Target, a plasmid mobilization protein from Sphingobacterium: MKKENLNKKVEVRFSPSDFQRLKSLSKSANMSISRYIRTACFNKKVEAKFTNEERAFFRNLSMIGNNLNQIAKSINSQIKDNTIEFRLTNSLDHLDFFINKLLKDDSQDH
Starting binder, a three-to-four-helix minibinder of 86 residues: SEELRGLRRMRRRLARLPPDDPDVRAVRRRNAGARRAVAALAEGGSPEAEEEVLRQISRAIDAHADFIARRFGPEAADEYRREVAQ

Predicted starting complex, target first:
């Protein structure tokens, strides 16, 4: 294990409530606040938060997938009515519209 | 509408995808298969037609999850599957 001087500093501001949470977490872990921060940074994968655009993408695709799955549940449960074909077609049209907008090249946006 | 504005923003971000992104093409292929299954169901609701629709829906959901996993990581795909199952 290599030994390095801790000679770089970063100033980070916290809200009062977040600072109290940090203090409680570090105390529960029996660590100083600075050691707790370093441990959390380097022993835990930080996953990128989705942008608003990425959230909208997941929401739209999840809604389409959920619609398809609910229709599949209806068929599996023998709860069938005259709307199944219409709901399936609408869900697939929505998906095709969504996918086609994603595949459009840059020339169509100009 | 809000959905259309979200699609435009995402399209700009995703415009850097290769023109023939294989995961997007797989999603389109599965969607076309589902459309054929729905057309067959509409012509007569046989048990075979129902089974084909169910199979194609499952394949489409898998293709969606694979696309998400490749683009945004396996945790995002797990979230997609949870929301789909709701």
């Amino acid at each position: 294990m290599k030994k390095e001087n801790l000679n770089k500093k970063v100033e980070v501001r916290f809200s009062p409530s977040d600072f109290q949470r940090l203090k409680s977490l570090s105390k529960s872990a029996n660590m100083s606040i600075s050691r707790y921060i370093r441990t959390a940074c380097f022993n835990k994968k930080v996953e990128a938060k989705f942008t608003n655009e990425e959230r909208a993408f997941f929401r739209n695709l999840s809604m389409i997938g959920n619609n398809l799955n609910q229709i599949a549940k209806s068929i599996n449960s023998q709860i069938k009515d005259n709307t199944i074909e219409f709901r399936l077609t609408n869900s697939l049209d929505h998906l095709d519209f969504f996918i086609n907008k994603l595949l459009k090249d840059d020339s169509q946006d100009h | 509408s809000e959905e259309l504005r979200g699609l435009r923003r995402m399209r700009r971000r995703l415009a850097r995808l290769p023109p023939d992104d294989p995961d997007v093409r797989a999603v389109r292929r599965r969607n076309a298969g589902a459309r054929r299954a729905v057309a067959a169901l509409a012509e007569g609701g046989s048990p075979e037609a129902e089974e084909e629709v169910l199979r194609q829906i499952s394949r489409a959901i898998d293709a969606h999850a694979d696309f998400i996993a490749r683009r945004f990581g396996p945790e995002a795909a797990d979230e997609y599957r949870r929301e789909v199952a709701q």

The binding site lies mostly on helices of the target. Its greasy part is built from Phe57, Phe58, Leu61, Leu68, Leu88, Leu92, Leu95 and Ile99. Around it sit acidic residues (Glu53, Glu54, Glu85, Asp93, Asp96), basic ones (Lys73, Lys80, Lys101) and a polar patch at Asn66, Asn69 and Gln70. In the starting model, the binder's helix 1 lies near Phe97 and Leu102, helix 2 runs along Leu92 and Asp96, helix 3 covers Ala72 and Phe57, and helix 4 ends over the polar patch. All structures and outcomes here are computed from models and their interface scores; none has been measured in an experiment.

The first round puts leucine in place of Ala34 and arginine in place of Gln86. Ala34, on helix 2, packs against the target's Leu92; Gln86, the last residue, uses its backbone to hydrogen-bond Asn66 and Gln70. The modelled interface improves, and both substitutions carry forward into the parent sequence. Leu34 now reaches Leu68 as well as Leu92, while Arg86 keeps the same backbone bonds. The larger greasy side chain probably suits this greasy spot, though the round does not separate the two changes.

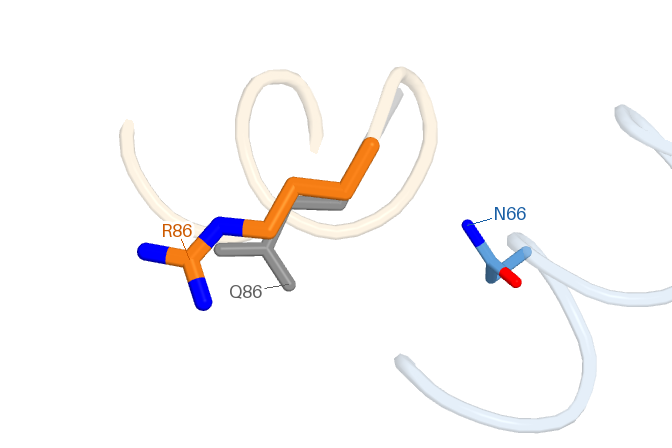
Arginine in place of Gln86, with the target's Asn66; the old side chain is gray, the new one orange and the target's residues blue. Throughout, dashed lines are the polar contacts of just the one model drawn; the discussion ignores those that don't recur across predictions.

The next round places histidine at Pro19, a loop residue that only grazes the target's Leu103, and phenylalanine at Glu79, which packs on Phe58 from helix 4. The score is essentially unchanged, so the parent sequence stays. His19 packs on Leu103 and hydrogen-bonds Asp106, but Phe79 loses Phe58 and merely brushes Glu47. A gain at one end may be offset by a loss at the other.

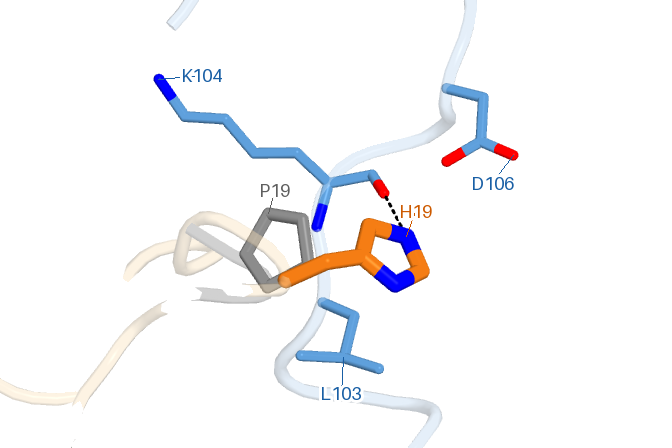
Histidine in place of Pro19, near the target's Leu103, Lys104 and Asp106, with the old binder laid onto the new pose.

Histidine in place of Leu34 is then paired with tryptophan in place of Tyr80. Leu34 touches Leu68 and Leu92; Tyr80, on helix 4, packs on Phe58, Leu61 and Ser62. The result is a much poorer predicted binder, and neither substitution is kept. His34 holds only Leu92. Trp80 keeps all three neighbors and adds hydrogen bonds to Ser62 and the backbone of Leu61, yet the whole pose shifts and Arg35 loses its hydrogen bond to the backbone of Leu92. A polar ring at position 34 is a plausible culprit, but the pairing leaves this open.

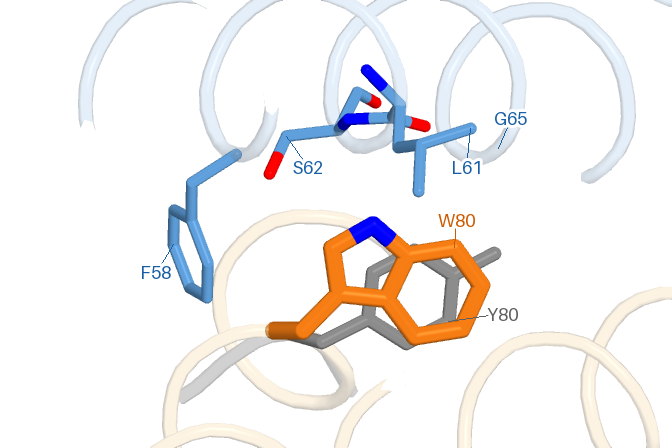
Tryptophan in place of Tyr80, beside the target's Phe58, Leu61, Ser62 and Gly65.

Position 34 is tested again, with glutamate in place of Leu34 and alanine in place of Leu41, a helix 2 residue that barely meets Ile84 and Glu85. Predicted affinity is far lower, and the parent sequence stands. Glu34 keeps Leu92 but not Leu68, and Ala41 has no steady contact. Away from both sites, Glu50 loses its salt bridge with the target's Lys80. A charge among leucines likely costs more than it returns.

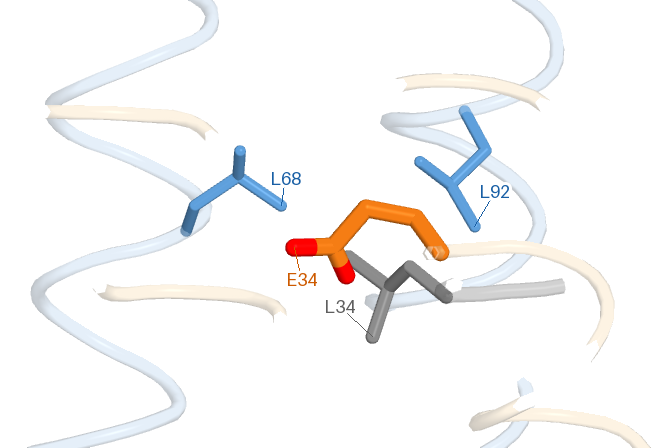
Glutamate in place of Leu34, facing the target's Leu68 and Leu92.

Valine now replaces Arg16, a loop residue grazing Leu102, Lys104 and Asp105, and glutamate replaces Ala76, which lightly touches Phe50 and Phe58 from helix 4. By the score, this design is level with the parent sequence, which is retained. Val16 packs on Leu103 and Lys104, and Glu76 forms a salt bridge with Lys49 while packing on both phenylalanines. The contacts do not explain why these additions bring no gain.

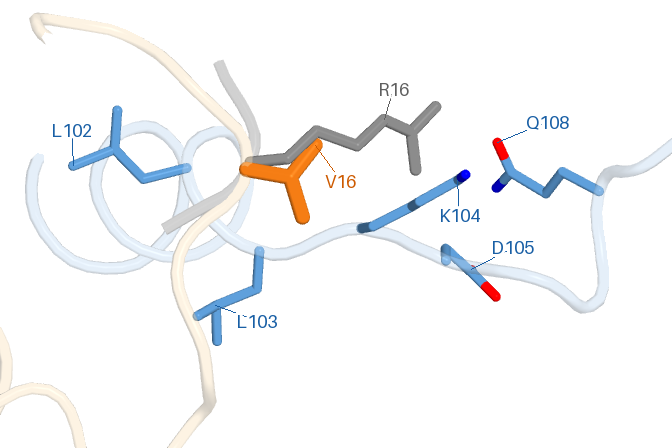
Valine in place of Arg16, near the target's Leu102, Leu103, Lys104, Asp105 and Gln108.

Leucine in place of Arg8, which has no steady contact, comes with tryptophan in place of Arg86, whose backbone bonds Asn66 and Gln70. The modelled interface deteriorates badly, and the parent sequence is unchanged. Leu8 still touches nothing, whereas Trp86 loses both backbone hydrogen bonds and only grazes their former partners. The bulky aromatic side chain may push the chain end out of place.

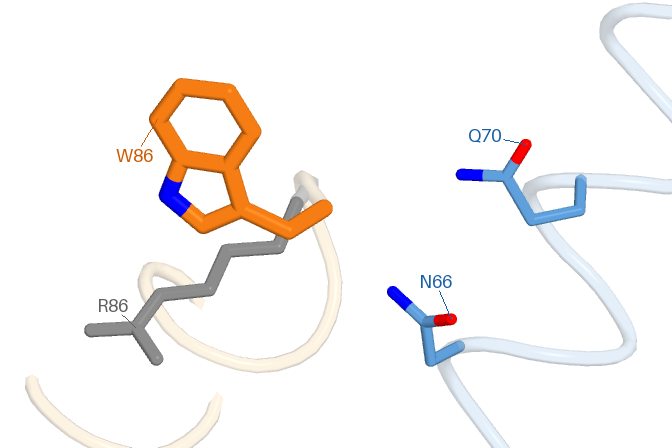
Tryptophan in place of Arg86, by the target's Asn66 and Gln70.

Tryptophan returns in place of Tyr80, this time with isoleucine in place of Val84. Val84 packs on Gly65 and Asn69, and its backbone hydrogen-bonds Asn66 and Asn69. This version is inferior by the score and is set aside. Trp80 bonds the backbone of Leu61 but gives up Phe58; Ile84 keeps its backbone bonds. Next to it, Glu83 and Ala85 lose their backbone bonds to Asn66 and Lys73. Extra bulk on this helix may disturb its end, although the round cannot say which residue is responsible.

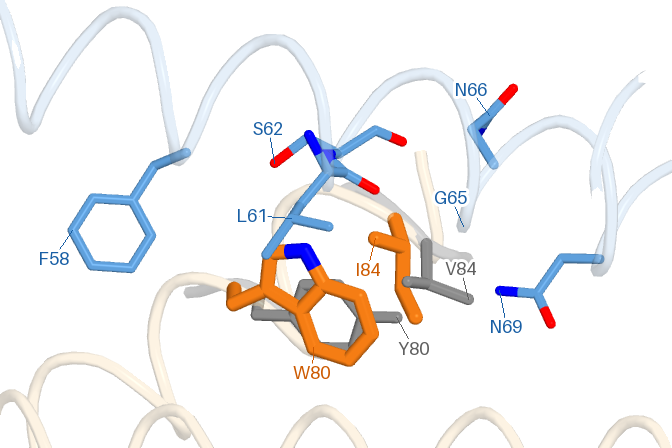
Isoleucine in place of Val84 and tryptophan in place of Tyr80, with the target's Phe58, Leu61, Ser62, Gly65, Asn66 and Asn69.

Two neighboring lysines come next, in place of Leu34 and Arg35. Arg35 packs on Leu92, hydrogen-bonds that residue's backbone and forms salt bridges with Asp93 and Asp96. The pair makes a far poorer predicted binder, and the parent sequence remains. Lys34 holds Leu92 alone, and Lys35 has no steady contact at all. Keeping the positive charge is evidently not enough here if the shorter-reaching contacts of arginine vanish, though Lys34 may share the blame.

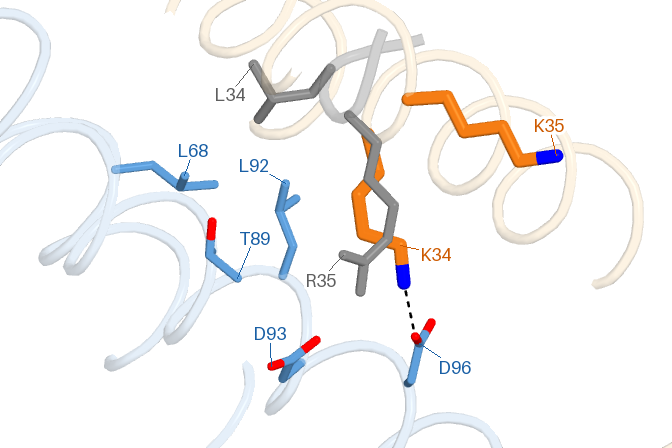
Lysines in place of Arg35 and Leu34, near the target's Leu68, Thr89, Leu92, Asp93 and Asp96.

Asparagine then replaces Arg11, a helix 1 residue with no steady contact in the parent sequence, and phenylalanine replaces Tyr80, still packed on Phe58, Leu61 and Ser62. The new design is superior by the score and becomes the parent sequence, now carrying Asn11 and Phe80 alongside Leu34 and Arg86. Asn11 touches nothing steadily, and Phe80 keeps the same three neighbors. The contacts barely explain the gain; perhaps a purely greasy ring is better suited to this pocket.

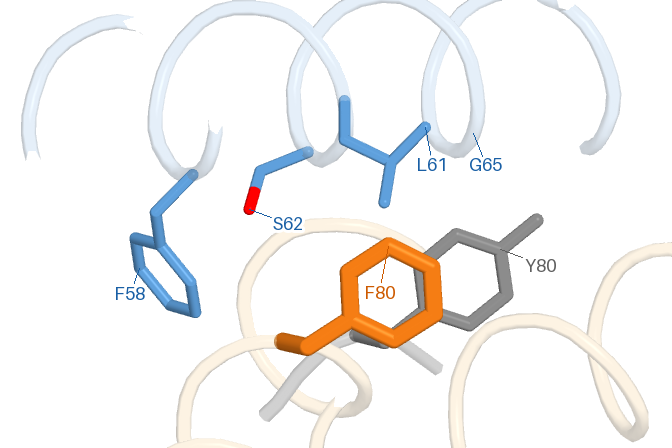
Phenylalanine in place of Tyr80, against the target's Phe58, Leu61, Ser62 and Gly65.

Glutamate in place of Leu41, which only brushes Ile84, joins asparagine in place of Leu54, a helix 3 residue packed on Ala72, Ile75 and Asn76. Predicted affinity is lower, and the parent sequence holds. Asn54 gains a hydrogen bond to Asn76 but no longer packs on it, and Glu41 has no steady contact. Phe80 and Glu79 also lose Phe58. The added hydrogen bond probably does not repay the weaker packing.

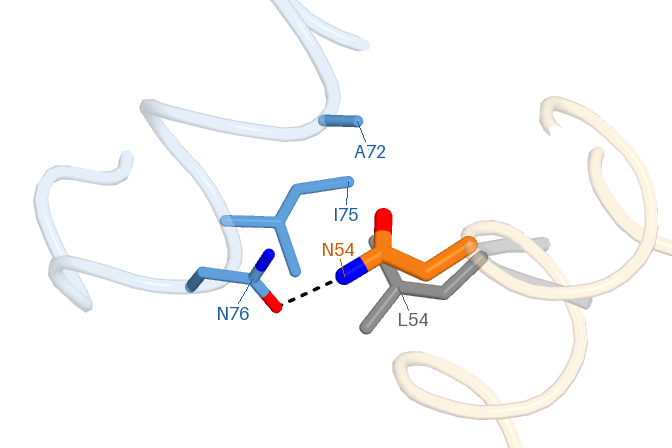
Asparagine in place of Leu54, with the target's Ala72, Ile75 and Asn76.

Tryptophan in place of Asn31 is combined with lysine in place of Arg86. Asn31, on helix 2, packs on Leu92 and Leu95 and hydrogen-bonds Asp96. The computed interface is far worse, so both are dropped. Trp31 spreads over Leu92, Leu95, Asp96 and Ile99 but loses the hydrogen bond, and Lys86 keeps only the backbone bond to Gln70. Nearby, Val27 loses Ile99 and Leu17 loses Leu102. The large ring may crowd out its neighbors.

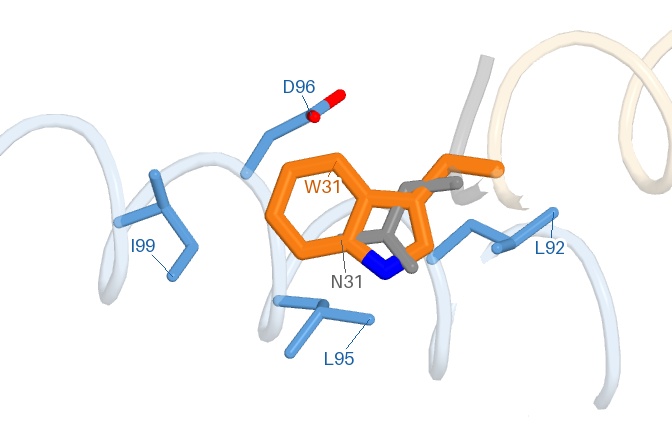
Tryptophan in place of Asn31, over the target's Leu92, Leu95, Asp96 and Ile99.

Isoleucine goes in for Leu14, which packs on Leu102 from helix 1, and aspartate for Ala15, which grazes Leu103, Lys104 and Asp105. No real difference appears in the score, and the parent sequence is kept. Ile14 touches Glu53, Glu54 and Phe57 as well as Leu102; Asp15 only grazes Leu102. Leucine and isoleucine are alike in size and greasiness, which may be why little changes.

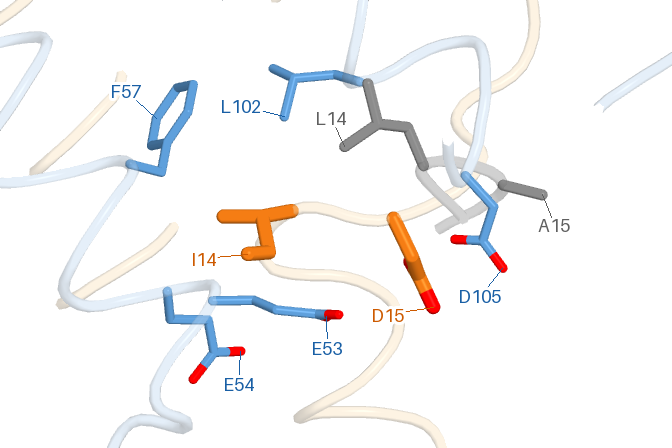
Isoleucine in place of Leu14 and aspartate in place of Ala15, near the target's Glu53, Glu54, Phe57, Leu102 and Asp105, with the old binder laid onto the new pose.

The same isoleucine in place of Leu14 is now tried with lysine in place of Arg86. Again the prediction hardly moves, and nothing is carried forward. Ile14 packs on Glu54 and Leu102, while Lys86 retains one backbone bond, to Gln70. Lysine at the chain end thus seems tolerable, which makes Trp31 the likelier source of the earlier large loss.

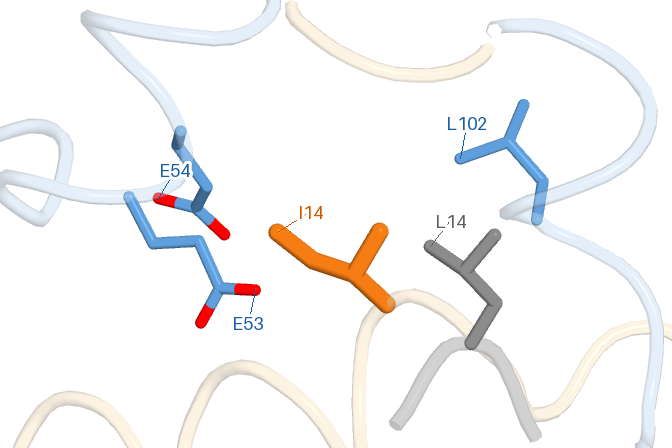
Isoleucine in place of Leu14, with the target's Glu53, Glu54 and Leu102 and the old binder laid onto the new pose.

Serine in place of Leu14 accompanies lysine in place of Asn31. The outcome is a poorer predicted binder, and the parent sequence persists. Ser14 has no steady contact. Lys31 forms a salt bridge with Asp96 and still packs on Leu95, but loses Leu92 and the former hydrogen bond. The new charge pairing apparently does not cover the lost greasy contact, though the two effects are not isolated.

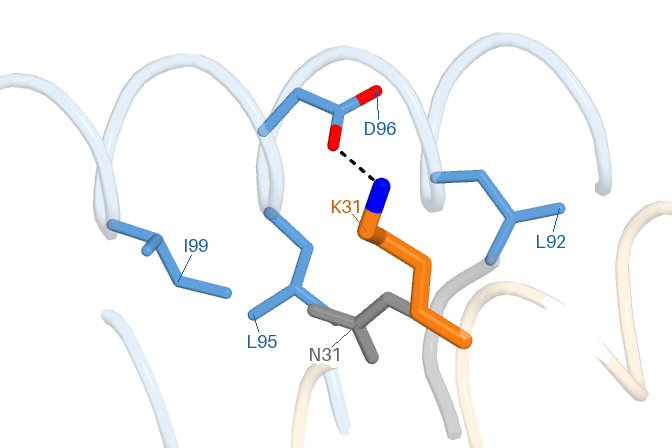
Lysine in place of Asn31, facing the target's Leu92, Leu95, Asp96 and Ile99.

Arginine is placed at Phe72, a helix 3 residue packed on Phe50, Glu54 and Phe57, and isoleucine at Glu75, which touches nothing steadily. The modelled interface is far worse, and the parent sequence stays. Arg72 forms a salt bridge with Glu54 and packs on Phe50 and Phe58, but loses Phe57; Ile75 remains without contact. Trading an aromatic ring for a charge among phenylalanines is the probable cost.

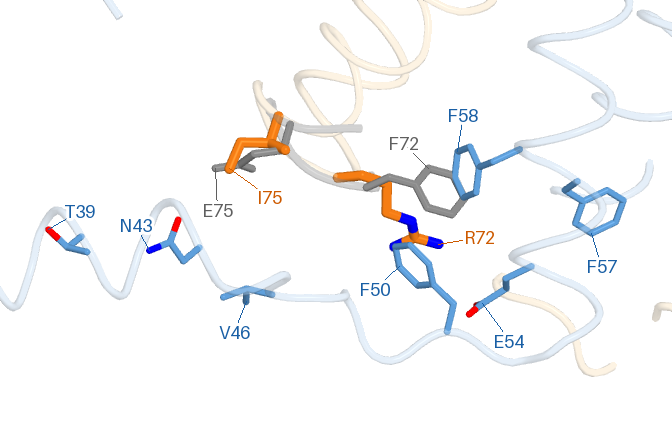
Arginine in place of Phe72 and isoleucine in place of Glu75, with the target's Thr39, Asn43, Val46, Phe50, Glu54, Phe57 and Phe58.

Glutamate in place of Leu14 is paired with a second trial of tryptophan in place of Asn31. This too is inferior by the score and goes no further. Glu14 has no steady contact. Trp31 again covers Leu92, Leu95, Asp96 and Ile99 without the hydrogen bond, while Val27 and Arg28 lose Ile99 and Leu34 loses Leu68. Broader contact by one large residue seems to come at its neighbors' expense.

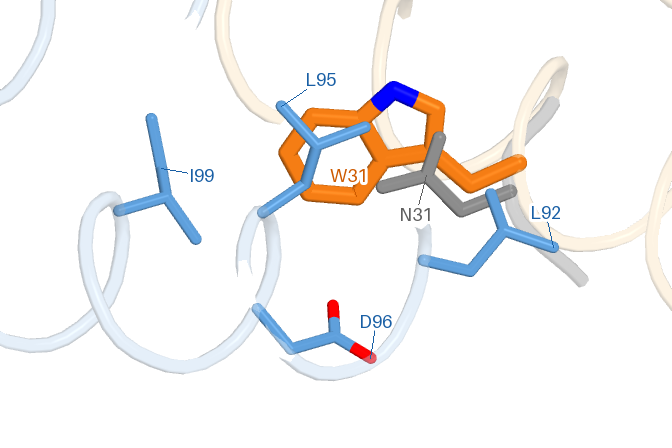
Tryptophan in place of Asn31, in a design that also carries glutamate at position 14, by the target's Leu92, Leu95, Asp96 and Ile99.

Alanine in place of Leu54 comes with aspartate in place of Glu83, which packs on Ser62 and bonds Asn66 through its backbone. Predicted affinity is about the same, and the parent sequence is not replaced. Ala54 only grazes Ala72, Ile75 and Asn76, while Asp83 keeps both contacts of its predecessor. Val53 newly packs on Ile75 and Leu88, which may compensate for the smaller side chain.

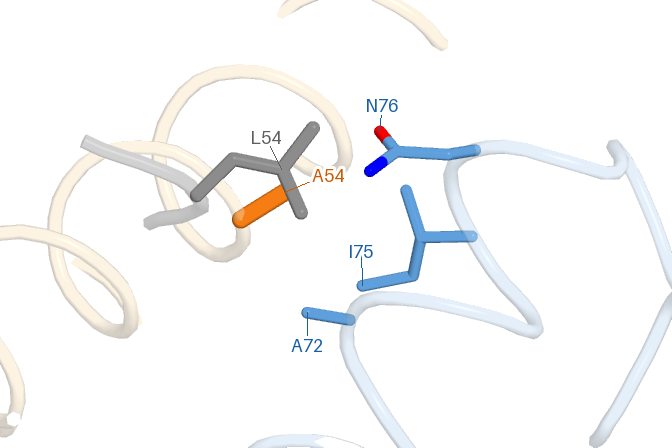
Alanine in place of Leu54, near the target's Ala72, Ile75 and Asn76.

The best design is therefore the parent sequence with Leu34, Arg86, Asn11 and Phe80, a far better predicted binder than the starting one: SEELRGLRRMNRRLARLPPDDPDVRAVRRRNAGLRRAVAALAEGGSPEAEEEVLRQISRAIDAHADFIARRFGPEAADEFRREVAR

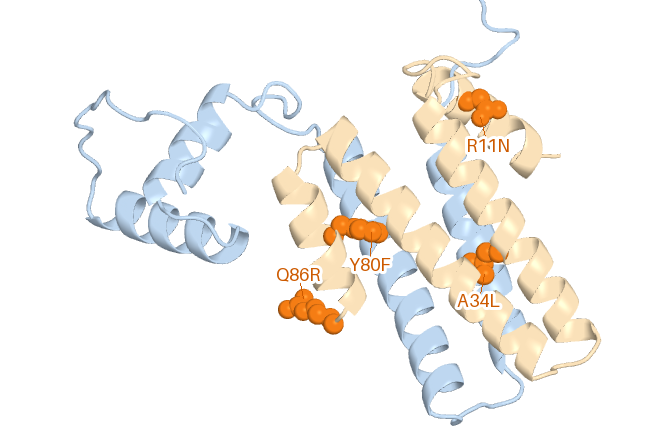
The whole complex, target pale blue and binder pale orange, with the side chains that differ from the start shown as orange spheres.

For this target, the predictions favor a binder whose helix 2 carries a greasy residue at position 34, facing Leu68 and Leu92. Histidine, glutamate and lysine there all accompany large losses, always with a partner change. Beside it, arginine at 35 meets Asp93, Asp96 and the backbone of Leu92, and lysine looks like a weak substitute. Asparagine at 31 suits the edge between the leucines and Asp96; tryptophan and lysine fare worse in the pairs tried.

On helix 1, position 14 wants a greasy side chain against Leu102: isoleucine matches leucine, whereas serine and glutamate lose contact in poorer designs. On helices 3 and 4, aromatic residues at 72 and 80 suit the phenylalanine-rich surface, with phenylalanine favored at 80 and tryptophan doubtful. Position 54 is more forgiving, since alanine is tolerated in company with aspartate at 83. At the chain end, the backbone bonds to Asn66 and Gln70 matter more than the side chain, provided it is not as bulky as tryptophan. What to avoid is charge buried among the leucines and phenylalanines, and bulk that displaces neighbors; a new hydrogen bond or salt bridge does not reliably repay either.